An aspartate, in the company of lysines and hydrophobic side chains, marked the site on our target, a bacterial DUF2200 domain-containing protein. The binder was a 70-residue minibinder. All structures and binding outcomes here were a computer model's predictions, not measurements.

Target sequence: MKPTPEHNEKIAKLTFAGVYPHYVTKVEKKGRTKEELHQVIEWLTGFDENKLNELIEEKATFKTFFEKADLNPNAHLITGVICGYRIEEIDNELTRQARYLDKLVDELAKGRKMEKILRKSEISPSASSGTKIGNQKFTL

Starting binder: QSLAEILKDFGFSDKVIKEMVKYVKEQGDLEKFLDMSQDEFADEIKKNVKSVKPYEIYLLYLALMPYLFQ

The predicted pose of the binder on its target:
């Protein structure tokens, strides 16, 4: 059975600041750092540290938080089960984005290597003139 | 704010609320969840709160976070 519209609305009204201390505690108890947690959040959302701190201080809802995000184009590569439900089967976009974040935090806490957590395309590099988007080069 | 009131506000059934409250009374607290992975949390809840539906486990997890960290 899939989440109801009412369930998705309750998630949308939760604040990021309400869950953020749990994320910090969870990763630190497993020997990871707050800085690594921020790397994961920033990779997923496109925020820098200042923007992330601003959203925490504002007590931004998940709705506002993910609306302001520039979600990583590789986020769809985040698959599997989290909290008893498969992420790729979630239809509601906001709920799925929240579950992407939860999955990445869980992987960080489980000791997965950062380069495995931060999903990369499997596309083979090819020679080209080098096109730059943000801080990354694409070679096609 | 009691655990039961928090869960009611999140829309959990009375049966789930009763089971969760009973579980907490038997455990004494919820601090064990701080050390669990989310998969471990889901397994613990399925075992002890049998009326919860799988898609509700994530909502239960989110409902408990403010409670556990206040």
């Amino acid at each position: 059975m899939k989440p109801t519209p009412e369930h998705n609305e309750k998630i949308a009204k939760l604040t990021f600041a309400g869950v953020y201390p749990h994320y910090v505690t969870k990763v630190e108890k497993k020997g990871r750092t707050k800085e690594e947690l921020h790397q994961v959040i920033e990779w997923l959302t496109g925020f820098d540290e200042n923007k992330l701190n601003e959203l925490i201080e504002e007590k931004a809802t998940f709705k506002t938080f993910f609306e302001k995000a520039d979600l990583n184009p590789n986020a769809h590569l985040i698959t599997g089960v989290i909290c008893g439900y498969r992420i790729e089967e979630i239809d509601n976009e906001l709920t799925r984005q929240a579950r992407y974040l939860d999955k990445l935090v869980d992987e960080l806490a489980k000791g997965r290597k950062m380069e495995k957590i931060l999903r990369k395309s499997e596309i083979s590099p090819s020679a080209s003139s080098g096109t730059k988007i943000g801080n990354q080069k694409f070679t096609l | 704010q009691s655990l039961a009131e928090i869960l009611k506000d999140f829309g959990f059934s009375d049966k789930v609320i009763k089971e969760m409250v009973k579980y907490v009374k038997e455990q004494g607290d919820l601090e064990k969840f701080l050390d669990m992975s989310q998969d471990e949390f889901a397994d613990e809840i399925k075992k002890n709160v049998k009326s919860v539906k799988p898609y509700e486990i994530y909502l239960l997890y989110l409902a408990l976070m403010p409670y556990l960290f206040q």

The starting binder, our initial lead, could not be placed reliably on the target, so its residues had no assignable contacts. The first design made Q38M in binder helix 4 and Y58R and L59K in helix 5. With these mutations, the modelled complex seemed more loosely bound. Its placement remained uncertain, leaving no contacts to interpret.

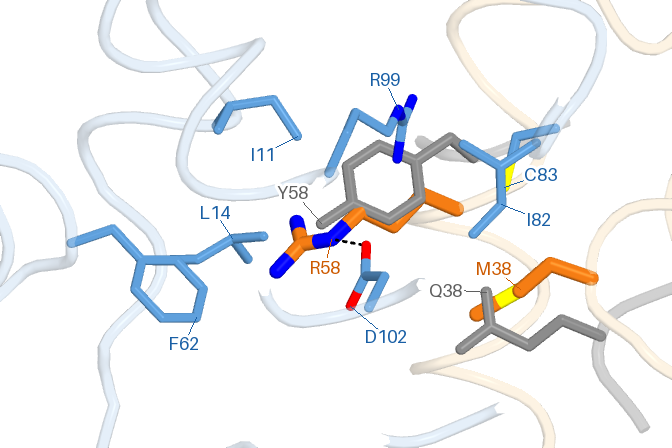
Y58R and Q38M near target Ile11, Cys83 and Asp102, with old side chains gray, new ones orange and target residues blue. In every panel, a dashed line is a polar contact in that particular model; the discussion ignores those that don't recur across predictions.

Next came K53I in a loop, with Y61S and M65Y in helix 5. Given these, the binder was predicted to bind worse than the start, again without a dependable position.

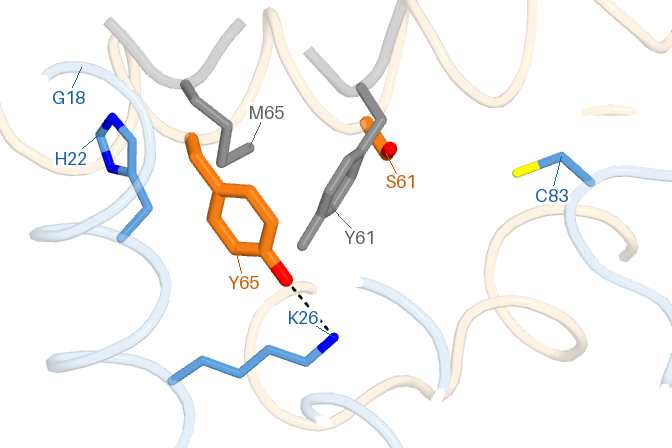
M65Y and Y61S with target Gly18, His22 and Lys26.

For D39W in helix 4, with Y61L and F69H in helix 5, the model expected binding to fall. No trustworthy interface emerged to explain why.

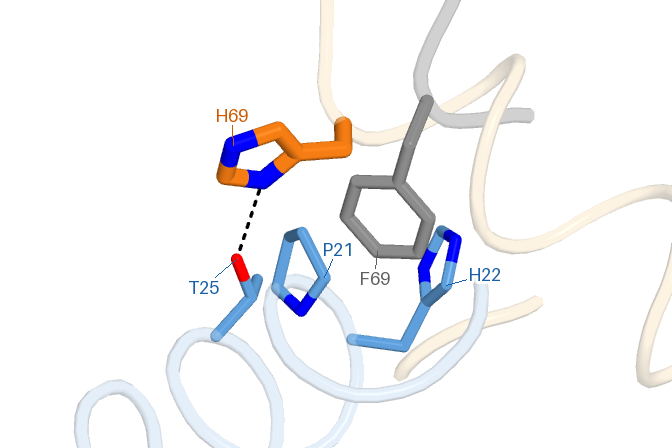
F69H with target Pro21, His22 and Thr25.

L59R, Y61F and L62V all lay in helix 5. Under these mutations, the predicted interface became weaker and stayed ill defined, so the start remained the current lead.

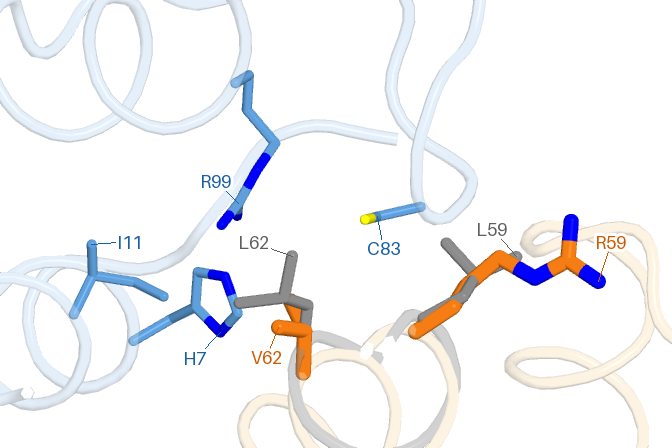
L62V and L59R with target His7, Ile11, Cys83 and Arg99, the old binder overlaid on the new pose.

Another design paired L34F in helix 3 with L62H in helix 5. The pair greatly strengthened predicted binding and became the current lead. Binder Phe34 rested against target Thr25 and Lys29, while binder His62 nestled against target Leu14, Val19 and Tyr23 and hydrogen-bonded to the aspartate, Asp102. Histidine plausibly suited this mixed surface, since its ring can both pack and hydrogen-bond, but neither mutation was tested alone.

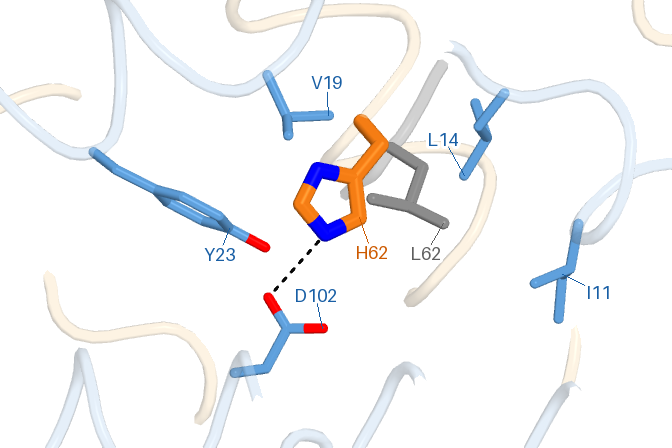
L62H with target Leu14, Val19, Tyr23 and Asp102.

Y58E and L59K followed. Binder Tyr58 had touched target Ile11, Cys83 and Arg99 and hydrogen-bonded to Asp102; binder Leu59 had touched target His7, Lys10 and Leu14. This design was predicted to bind far more weakly than the current lead, and it lost its defined placement. An acid facing an aspartate and a lysine facing a partly hydrophobic patch were both likely liabilities.

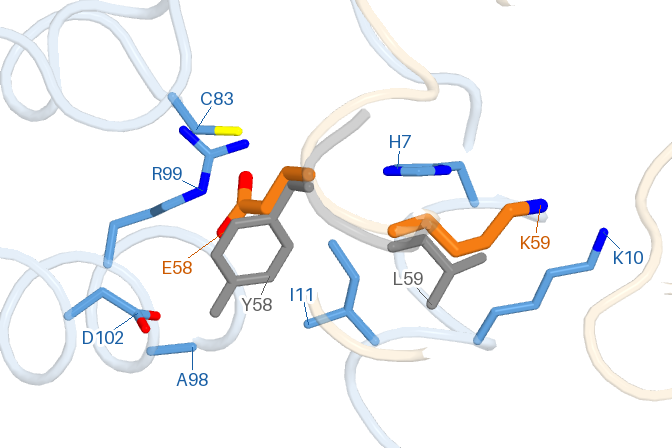
Y58E and L59K overlaid on the earlier design's pose, with target Lys10, Ile11, Arg99 and Asp102.

The next design combined Q38E, H62L and F69V. Binder Gln38 and His62 had both hydrogen-bonded to target Asp102, and binder Phe69 had lain against target Pro21 and Thr25. With these mutations, the modelled complex seemed much more loosely bound. Binder Glu38 formed a salt bridge with target Arg99 but sat close to the like-charged Asp102. Binder Leu62 touched only target Ile11 and Leu14, and binder Val69 met target His22. Depriving the aspartate of hydrogen bonds while adding a nearby negative charge probably hurt.

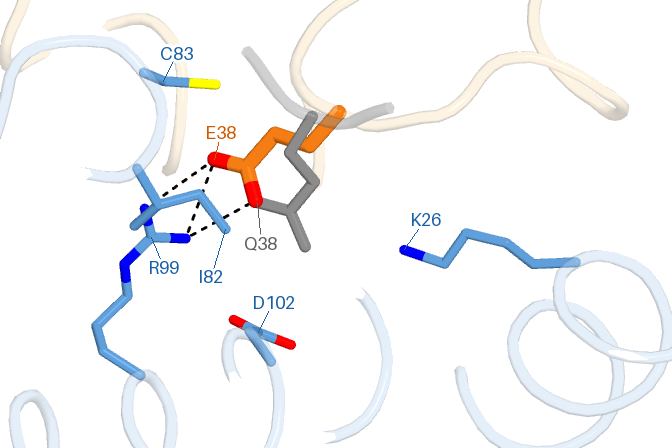
Q38E with target Ile82, Cys83, Arg99 and Asp102.

E31D shortened a helix 3 glutamate that had formed a salt bridge with target Lys29. Given this mutation, the binder was expected to bind better, and it became the current lead. Binder Asp31 made no stable contact, so local chemistry did not explain the gain. New hydrogen bonds, from binder Gln38 to target Lys26 and from binder Lys46 to the backbone of target Gly84, suggested an adjustment elsewhere.

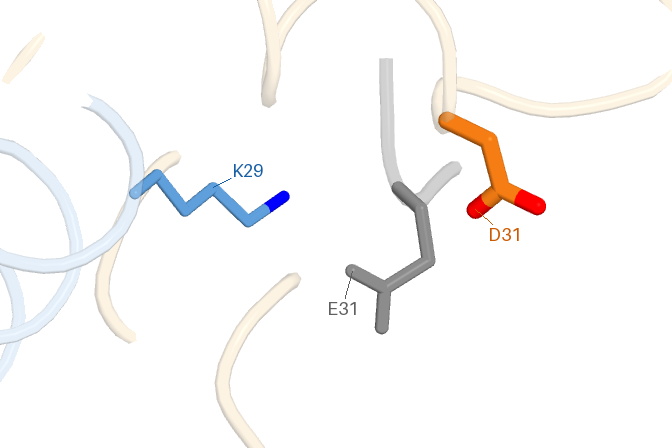
E31D with target Lys29.

Q38M, Y58H and L59Q replaced two hydrogen-bond partners of target Asp102 and the leucine lying against target Lys10, Ile11 and Leu14. For this set, the model expected binding to fall steeply. Binder His58 still hydrogen-bonded to the aspartate, but Met38 did not. Binder Gln59 bonded to target His7 and lost touch with Leu14. Either loss could have mattered.

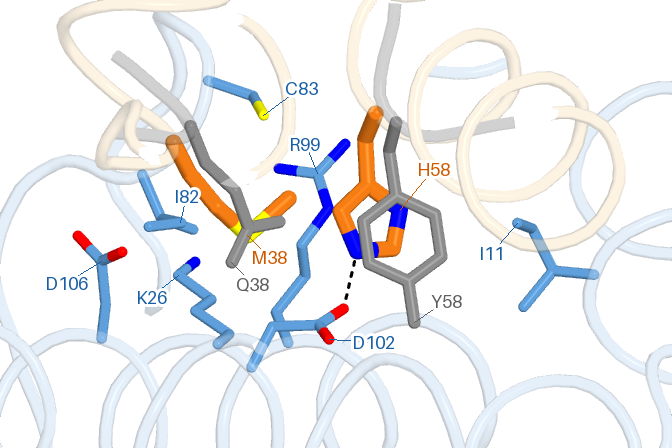
Y58H and Q38M with target Cys83, Arg99, Asp102 and Asp106.

L59D changed that same leucine alone. Under this mutation, the predicted interface became far weaker. Binder Asp59 hydrogen-bonded to target His7 but no longer reached Ile11 or Leu14. A polar bond apparently could not repay the lost hydrophobic packing and the cost of drawing a charge out of water.

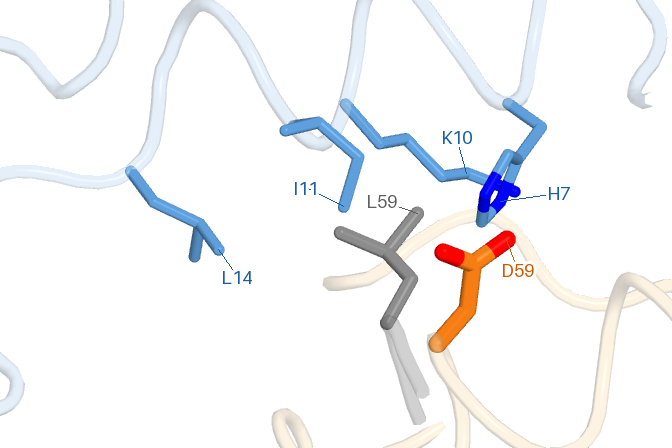
L59D with target His7, Lys10, Ile11 and Leu14.

D39N, P66M and F69V came together. Binder Asp39 had hydrogen-bonded to the target backbone at Cys83 and Gly84, close to the like-charged target Asp106. In helix 5, binder Pro66 and Phe69 had only grazed target Gly18 and Thr25, respectively. The mutations strengthened predicted binding, and all three entered the current lead. Binder Asn39 bonded to the target backbone at Val81 and Cys83, binder Met66 settled against target Gly18, and binder Val69 met target Pro21 and His22. Relief of charge repulsion and closer packing may each have contributed.

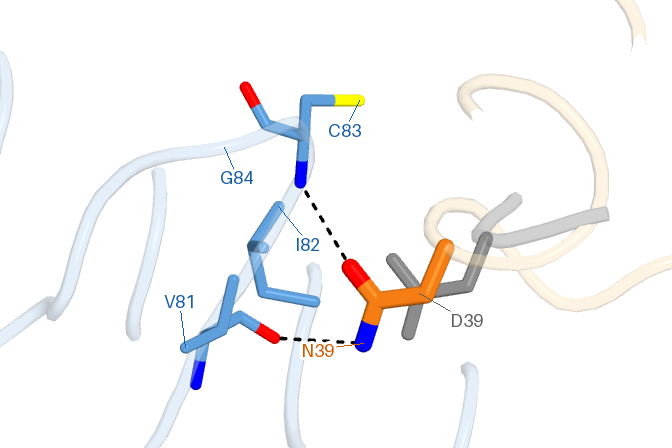
D39N with target Val81, Ile82, Cys83 and Gly84.

Y58F removed the hydroxyl from the tyrosine that bonded to target Asp102, while V69I enlarged the valine beside target Pro21 and His22. This design was predicted to bind about as strongly as the current lead and was not adopted. Binder Phe58 kept contact with target Ile11, Arg99 and Asp102 without the hydrogen bond, and binder Ile69 additionally reached target Thr25. The ring probably mattered more than its hydroxyl, though the two mutations could have offset each other.

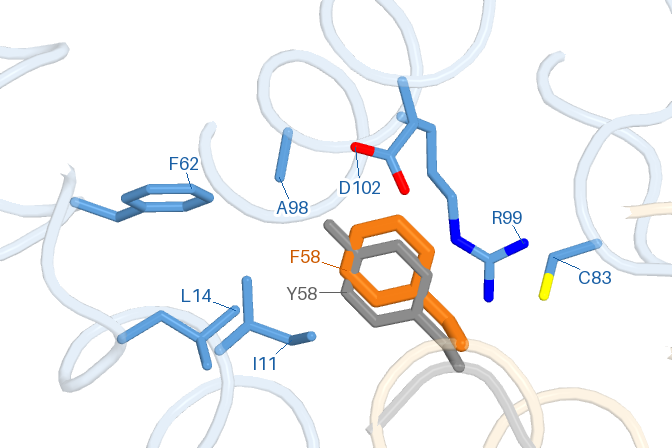
Y58F with target Ile11, Ala98, Arg99 and Asp102.

H62K replaced the histidine that lay against target Leu14, Val19 and Tyr23 and by now hydrogen-bonded to both His22 and Asp102. With lysine there, the modelled complex seemed more loosely bound. Binder Lys62 made a salt bridge to target Asp102 and a hydrogen bond to Tyr23, but the bond to His22 vanished and binder Met66 left target Gly18. The compact ring seemingly fitted better than a flexible chain, even one of complementary charge.

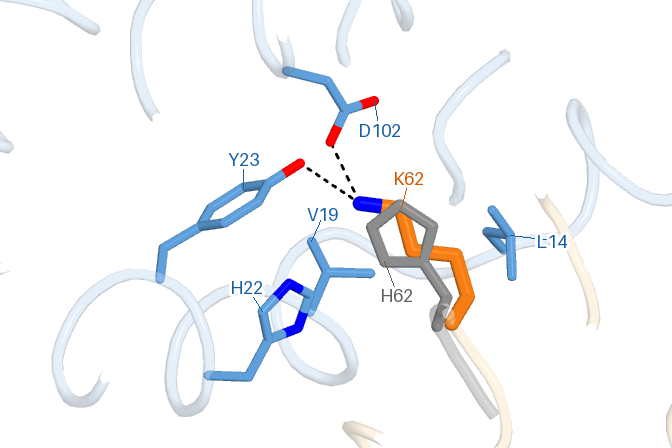
H62K with target Leu14, Val19, His22, Tyr23 and Asp102.

Another design carried D35E, N39D and M65R. Binder Asp35, in helix 3, had formed a salt bridge with target Lys29; binder Asn39 had held the backbone of target Val81 and Cys83; and binder Met65 had touched target His22. For these mutations, the model expected binding to fall. Binder Glu35 made only a backbone hydrogen bond to target Lys30, binder Asp39 kept only the bond to target Cys83, and binder Arg65 still met target His22. The result fitted a preference for a neutral residue at binder position 39, although the lost salt bridge was another possible cause.

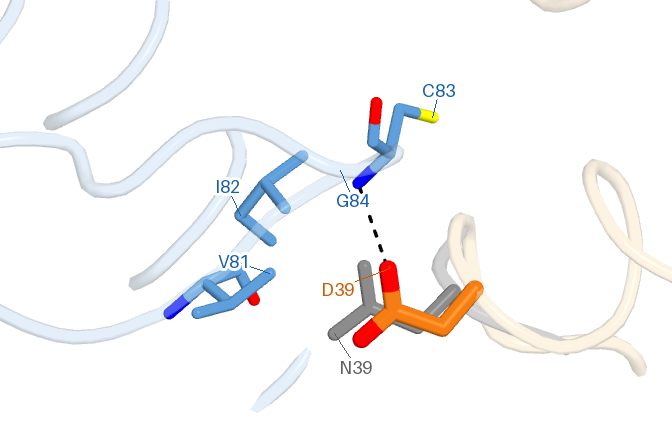
N39D with target Val81, Ile82, Cys83 and Gly84.

E56W, L59Q and Y61R altered helix 5. Binder Glu56 had just brushed target His7, binder Leu59 had covered target His7, Lys10, Ile11 and Leu14, and binder Tyr61 had hydrogen-bonded to target Lys26. Under these mutations, the predicted interface became far weaker, and the binder could no longer be positioned reliably. Losing the leucine was a reasonable suspect, given L59D, and an arginine near the target's Lys26 may have added repulsion.

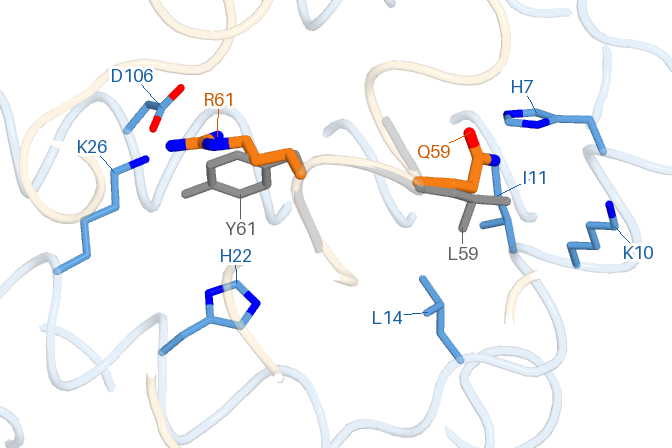
L59Q and Y61R overlaid on the earlier design's pose, with target His7, Ile11, Leu14 and Lys26.

D31E restored glutamate where the binder's aspartate had come to touch target Lys29. It left predicted binding essentially unchanged, and the current lead kept Asp31. The salt bridge to target Lys29 returned, while a backbone hydrogen bond between binder Gln38 and target Asp106 disappeared. The earlier benefit of E31D may therefore have depended on the surrounding sequence.

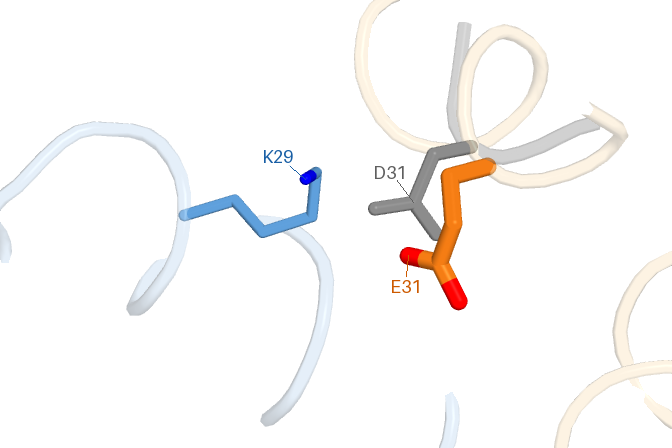
D31E with target Lys29.

The best design overall carried E31D, L34F, D39N, L62H, P66M and F69V. It had a confidently modelled interface and was predicted to bind far better than the start.

Final binder: QSLAEILKDFGFSDKVIKEMVKYVKEQGDLDKFFDMSQNEFADEIKKNVKSVKPYEIYLLYHALMMYLVQ

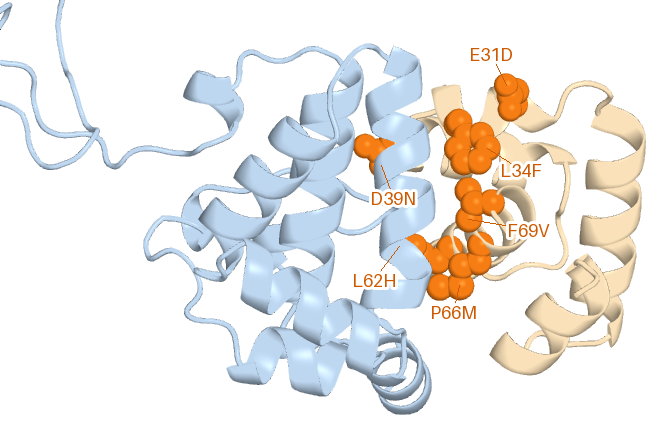
The whole final complex, with the target pale blue, the binder pale orange and side chains that differ from the start as orange spheres.

The predictions favored an interface carried by binder helix 5. Position 59 called for a hydrophobic side chain, here leucine, against target Ile11 and Leu14. Position 62 did best with histidine, which combined packing with hydrogen bonds to target His22 and Asp102, and position 58 appeared to accept tyrosine or phenylalanine. Evidence from combined mutations also favored neutral amides in helix 4, with binder Gln38 facing target Asp102 and binder Asn39 facing the backbone of target Val81 and Cys83. Nonpolar side chains at binder positions 34, 66 and 69 likewise accompanied predicted gains.

The predictions argued against polar or charged residues at binder position 59 and lysine at 62 and, less directly, against acids at 38, 39 and 58, near the target's Asp102 and Asp106. Around those aspartates, they favored neutral hydrogen-bonding side chains supported by close hydrophobic packing.